# Designing a nanobody against a Staphylococcus XRE family transcriptional regulator

Target sequence: MTPIKEIIEAIEKLFEKETGYKIAKNSGLPYQTVQDLRNGKASLSDARFRTIIKLYEYQRSLENKEDK

Starting nanobody, numbered sequentially: QLQLVESGGGLVQPGGSLRLSCEASGFGYGLINMGWYRQAPGKQRELVAFIRTLDYTNYADSVKGRFTISRDNAKNTVYLQMNSLRPEDTAIYYCAKRVYVDRGGEPGTEYYWGKGTPVTVSS

The two are predicted to dock like this:
């Protein structure tokens, strides 16, 4: 699995397992930005890299809690 | 709201080809997290092909190399090109879209389905 595919799959898992409200709050992103990406109204491939980082880091934080 | 209309099904001989179309309508949705499922008589509905984020695709093992999923954003349509058709491909083919819906503070997933387009592969 490539590093890019790992990041995208982590974000896909995040979109499935957390509400848009929690994602927005904990990633520091506007709620509508999160929902547009989750619903495909906005393309993740066109998102700013910093947006992708914020989403990925939130998912990674959830994975660290699960390991405890 | 979100509507999915399939077309292109029919009767074809083994080894033949068909192209299914799914036209999506409804504001606020893109053509990712969409795909094709099929259901043969007496069997459970099964995944055939699915487009994910960044156009990553999933195929059932039974159709790999023979079927190709694609999308055309300008026509708001997802396609399934079916080549080298076999009698076991006979089924009703459904277009589906996976949508995330949050309810009562809990994340959820819902599928929206078309009415289906029948495909029969027979001599």
């Amino acid at each position: 699995m490539t590093p890019i595919k790992e990041i995208i799959e982590a974000i896909e898992k995040l979109f499935e397992k957390e509400t848009g409200y929690k994602i927005a709050k904990n990633s520091g992103l506007p709620y509508q930005t999160v929902q547009d990406l989750r619903n495909g109204k906005a393309s993740l491939s066109d998102a700013r890299f910093r947006t992708i980082i914020k989403l990925y880091e939130y998912q990674r934080s959830l994975e660290n809690k699960e390991d405890k | 709201q979100l509507q999915l209309v399939e077309s292109g099904g029919g009767l074809v001989q083994p080894g033949g080809s068909l192209r299914l179309s799914c036209e999506a309508s409804g504001f606020g949705y893109g053509l990712i997290n969409m795909g094709w499922y099929r259901q043969a008589p007496g069997k459970q509905r099964e995944l055939v092909a699915f487009i994910r984020t960044l156009d990553y695709t999933n195929y059932a093992d039974s159709v790999k190399g023979r079927f190709t999923i694609s999308r055309d954003n300008a026509k708001n349509t997802v396609y399934l090109q079916m080549n080298s058709l076999r009698p076991e491909d006979t089924a009703i083919y459904y277009c589906a879209k996976r949508v995330y819906v949050d309810r009562g503070g809990e994340p959820g997933t819902e599928y929206y389905w078309g009415k289906g387009t029948p495909v029969t592969v027979s001599s």

The structures and outcomes here are computed predictions, and no binding has been measured.

## Trial 1: P107Y

Problem: Could P107Y, in CDR3, cost the binder some of its grip?

Solution: Yes, the predicted grip loosens greatly. Proline rests against target K17, E18 and T19, whereas the tyrosine variant cannot be placed reliably. The larger ring may fit poorly here. The starting design remains the baseline.

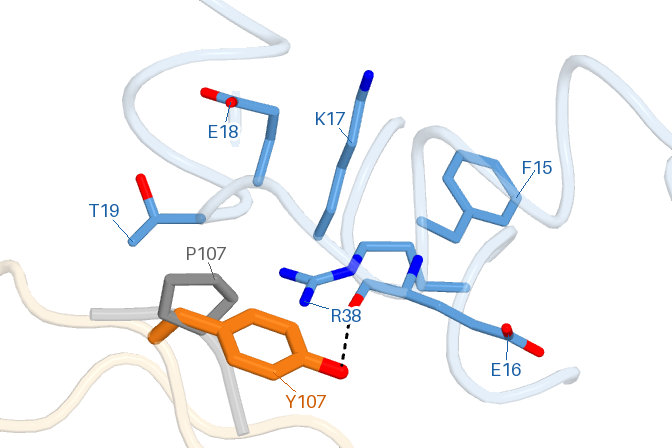
P107Y near target K17, E18 and T19, with the old side chain gray, the new one orange and target residues blue. In every panel, a dashed line is a polar contact in that particular model; the text counts only contacts that most of the models share.

## Trial 2: D102T

Problem: True or false: D102T, in CDR3, changes binding very little.

Solution: False; predicted binding deteriorates. Aspartate forms a salt bridge with target R38 and a hydrogen bond to the G20 backbone. Threonine keeps the contact with target T19 and hydrogen-bonds to R38, but loses the charge and the G20 bond, which probably explains the decline.

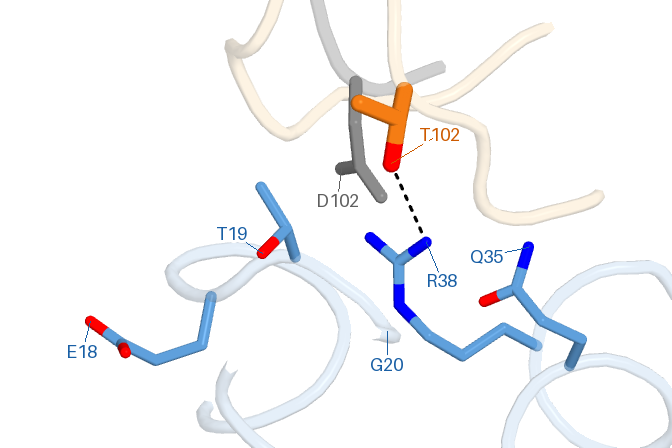
D102T beside target T19, G20 and R38.

## Trial 3: L54M

Problem: State how L54M, in CDR2, alters the interaction with the target.

Solution: The modelled interaction is enhanced. Both side chains lie against target I8 and S45, and binder T53 loses a hydrogen bond to target E12, so the contacts do not explain the gain. Flexible methionine may simply settle more comfortably. L54M joins the baseline.

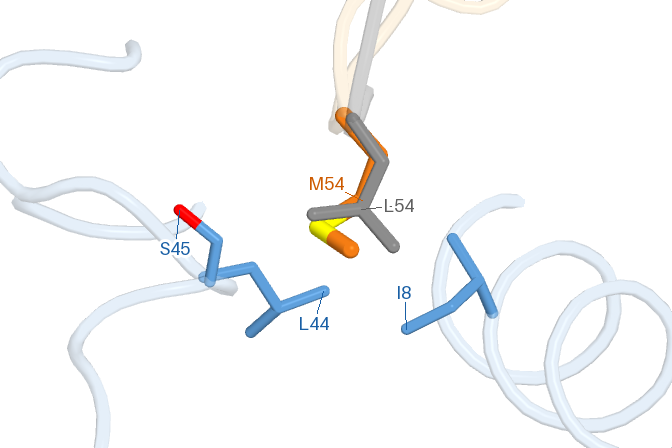
L54M with target I8, L44 and S45.

## Trial 4: E106H

Problem: Does E106H, in CDR3, weaken or strengthen the binder's grip?

Solution: Neither; the predicted grip is essentially unchanged. Either residue only grazes target T19, suggesting that this side chain contributes little. The baseline keeps E106.

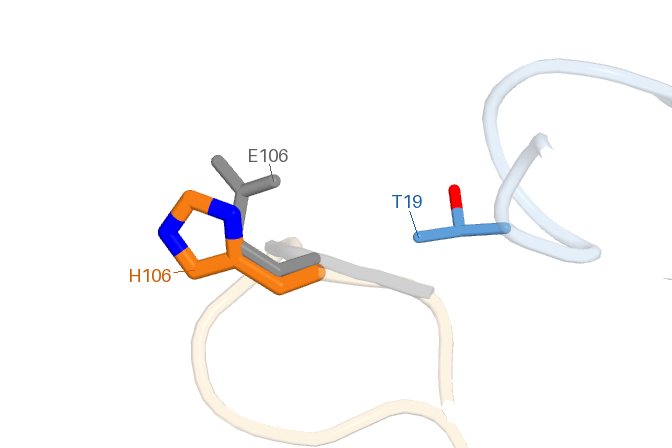
E106H near target T19.

## Trial 5: R52H

Problem: Is the effect of R52H, in CDR2, on affinity positive, negative or null?

Solution: Negative, as computed. Arginine forms salt bridges with E9 and E12 on a target helix, while the shorter, mostly neutral histidine hardly reaches E12. A new bridge from binder R98 to target E12 apparently cannot compensate, and R52 stays.

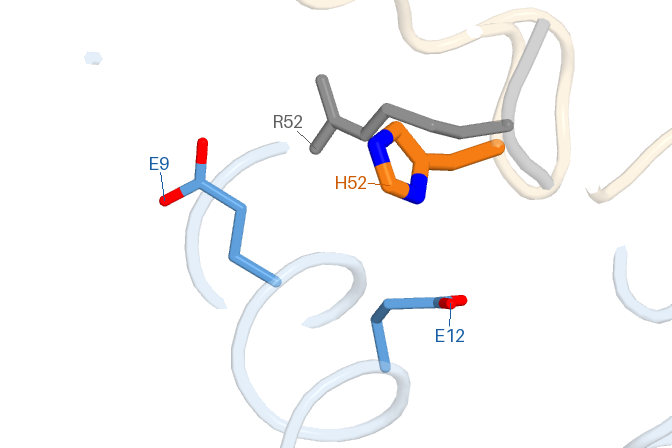
R52H with target E9 and E12.

## Trial 6: P107K

Problem: Could P107K loosen the binder's hold on the target?

Solution: Yes, the hold is predicted to loosen. Lysine gives up proline's packing against target K17, E18 and T19 and finds no lasting partner. That loss seems to outweigh hydrogen bonds gained elsewhere with target R38 and N39.

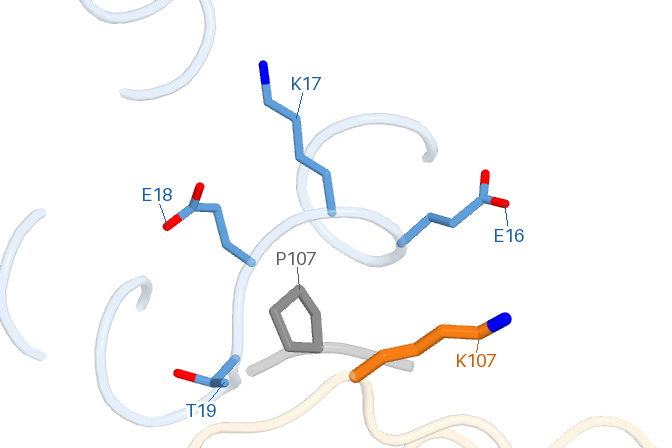
P107K alongside target E16 through T19.

## Trial 7: T109H

Problem: True or false: compared with the baseline, T109H in CDR3 changes binding very little.

Solution: False; modelled binding deteriorates. Threonine only brushes target E16, and histidine makes no consistent contact. So small a difference leaves the result unexplained. The change is dropped.

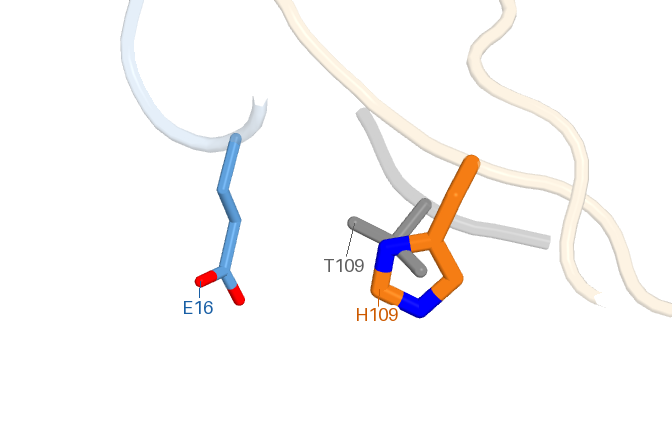
T109H near target E16.

## Trial 8: Y56Q

Problem: State how Y56Q, in CDR2, alters the interaction.

Solution: The predicted interaction is diminished. Tyrosine lies against target K5 and I8, whereas glutamine merely skims these residues, E9 and E12. A smaller, polar side chain probably covers the nonpolar part of this helix less well.

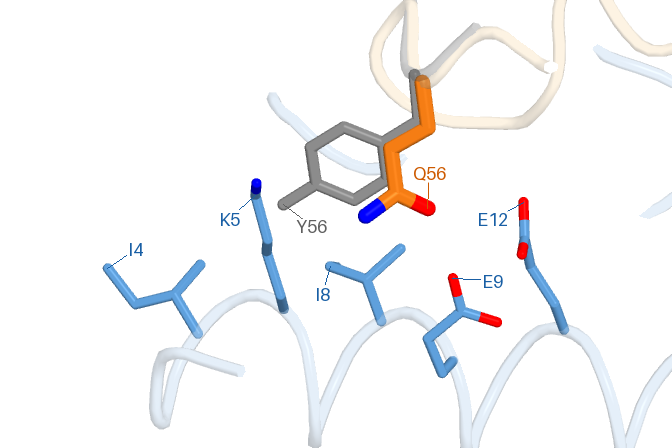
Y56Q with target K5, I8, E9 and E12.

## Trial 9: P107Y

Problem: Now that the baseline carries M54, does P107Y weaken or strengthen its grip?

Solution: It greatly weakens the predicted grip. Tyrosine contacts target E16, K17 and E18 and hydrogen-bonds to the E16 backbone, but proline's contact with target T19 disappears, as does the bridge from binder R52 to target E9. Accommodating the ring may disturb the wider fit.

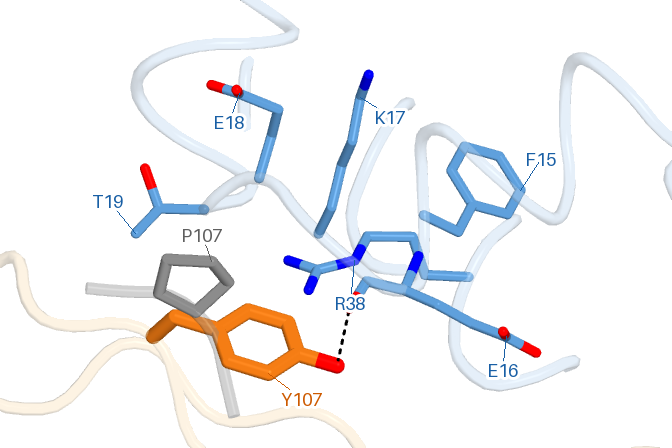
P107Y with target F15 through T19 and R38.

## Trial 10: Y100D

Problem: Is the effect of Y100D, in CDR3, on affinity positive, negative or null?

Solution: Strongly negative in the prediction. Tyrosine nestles against target F15, E16 and R38; with aspartate, no dependable binding arrangement emerges. Likely causes are the loss of a broad aromatic surface and a negative charge introduced near target E16.

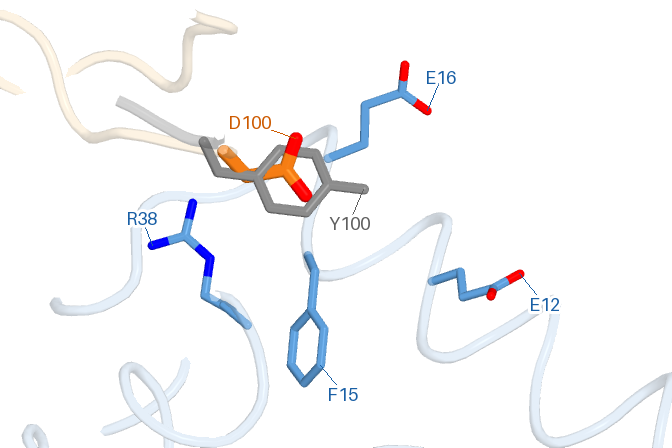
Y100D among target E12, F15, E16 and R38.

## Trial 11: Y56M

Problem: Could Y56M cost the binder some grip?

Solution: No, the computed grip stays about as before. Methionine keeps tyrosine's contact with target I8 and trades K5 for E9. Set beside the glutamine result, this suggests that nonpolar packing on I8 matters more than an aromatic ring. The baseline retains Y56.

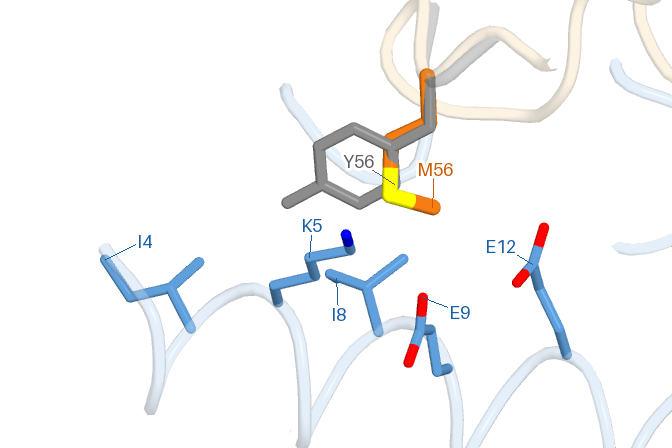
Y56M beside target K5, I8 and E9.

## Trial 12: Y56R

Problem: True or false: Y56R makes little difference to binding.

Solution: False; binding is expected to deteriorate. Arginine gains salt bridges to target E9 and E12 but abandons the packing on K5 and I8, while binder R52 loses its own bridge to E9. The two arginines may be competing for one acidic patch.

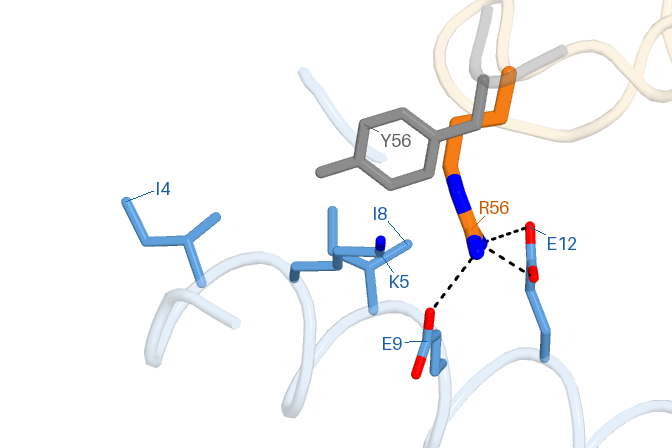
Y56R with target K5, I8, E9 and E12.

## Trial 13: Y56E

Problem: State how Y56E affects the interaction between binder and target.

Solution: The modelled interaction is diminished. Glutamate forms a salt bridge with target K5 but sits near the like-charged E9 and no longer packs against I8. Neither charge tried at this position seems able to replace that nonpolar contact.

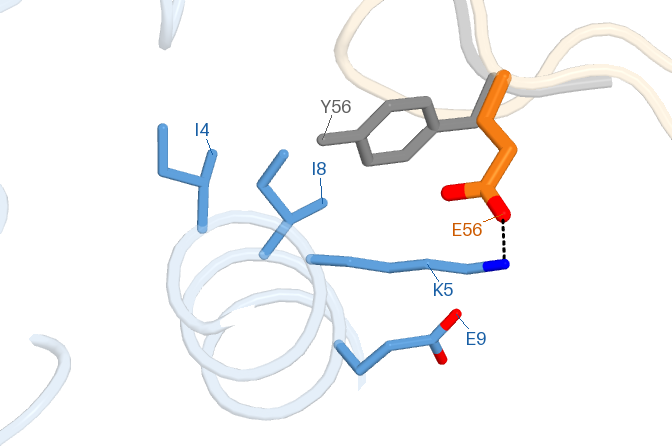
Y56E near target I4, K5, I8 and E9.

## Trial 14: D102M

Problem: Does D102M weaken or strengthen the binder's hold?

Solution: It weakens the predicted hold severely, and the variant has no trustworthy placement on the target. Methionine cannot reproduce aspartate's bonds to target R38 and the G20 backbone. Threonine, which keeps a hydrogen bond to R38, costs less, so polar bonding appears central here.

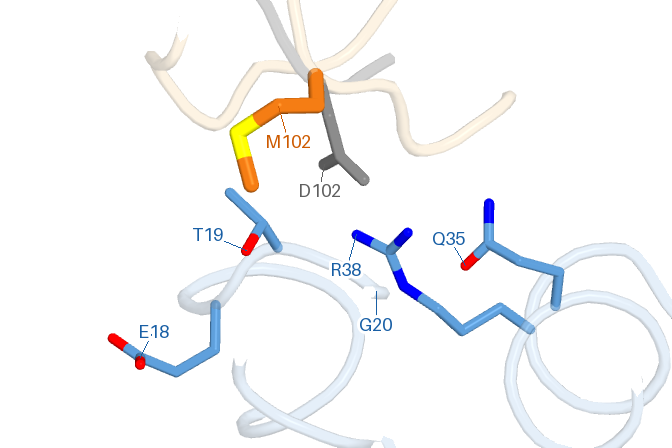
D102M laid onto the baseline's pose, with target T19, G20 and R38.

## Trial 15: P107H

Problem: Is the effect of P107H on affinity positive, negative or null?

Solution: Negative, according to the prediction. Histidine keeps proline's packing partners, adds target E16, and hydrogen-bonds to R38 and the E16 and E18 backbones. These richer contacts do not account for the decline. Since tyrosine and lysine also fare worse, proline's rigid ring may be holding CDR3 in a useful shape.

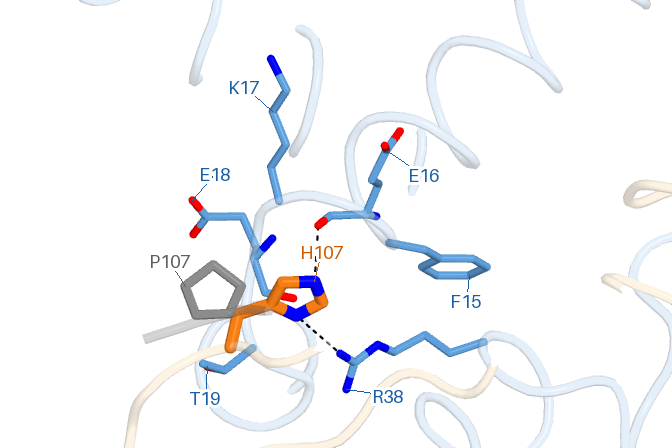
P107H alongside target E16 through T19 and R38.

## Trial 16: G30Q

Problem: Could G30Q, in CDR1, cost the binder some of its grip?

Solution: No, the predicted grip tightens. Glycine scarcely meets target N39, G40 and K41. Glutamine packs against K41 and A42 in this target loop, hydrogen-bonds to the K41 backbone, and makes a backbone-to-backbone bond with G40. Binder I32 and T53 also gain contacts with target S43. A long polar side chain plausibly suits the loop's accessible backbone. G30Q joins the baseline.

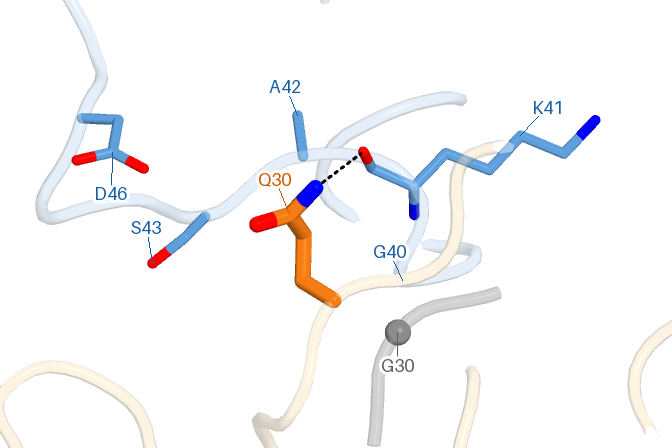
G30Q with target G40, K41, A42 and S43.

## Trial 17: N33R

Problem: True or false: compared with the baseline, N33R in CDR1 changes binding very little.

Solution: False; computed binding deteriorates. Asparagine only grazes target E12, while arginine forms a salt bridge with it and bonds to the L37 and R38 backbones. However, binder R52 loses its bridge to target E12, and binder Q30 its bond to the target K41 backbone. The new contacts seem to come at the expense of existing ones, and N33 stays.

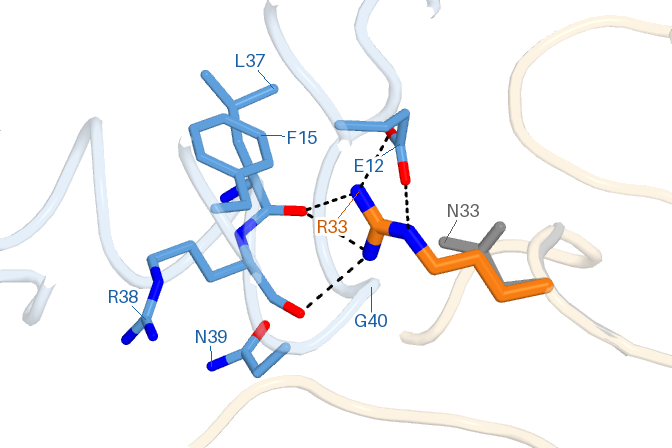
N33R among target E12, L37 and R38.

## L54M and G30Q together

The best design carries both changes and is predicted to bind far better than the start, with moderate confidence in its modelled interface.

Final sequence: QLQLVESGGGLVQPGGSLRLSCEASGFGYQLINMGWYRQAPGKQRELVAFIRTMDYTNYADSVKGRFTISRDNAKNTVYLQMNSLRPEDTAIYYCAKRVYVDRGGEPGTEYYWGKGTPVTVSS

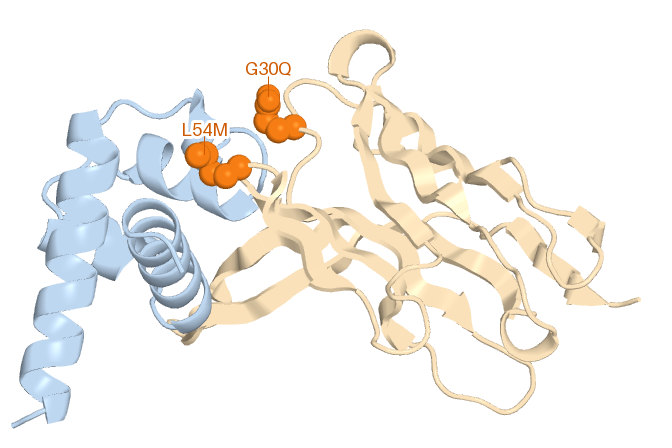
The final complex, with the target pale blue, the binder pale orange and the side chains from G30Q and L54M as orange spheres.

## What this target wants from a binder

In CDR3, the predictions favor aromatic Y100 against target F15, E16 and R38, acidic D102 bonded to target R38 and G20, and compact P107 against target K17 and E18. The largest predicted losses come from changes at these positions. Binder position 106 tolerates histidine, whereas 109 does better with threonine.

In CDR2, they favor a long, positive R52 bridging target E9 and E12, methionine at 54 beside target S45, and tyrosine or methionine at 56 to cover target I8. In CDR1, they favor glutamine at 30 to engage the target loop from G40 to A42.

They argue against replacing the proline, removing the charge at 52 or 102, exchanging packing at 56 or 100 for strongly polar or charged groups, and adding arginines that compete for R52's partners. An extra hydrogen bond or salt bridge is not enough by itself to improve predicted binding.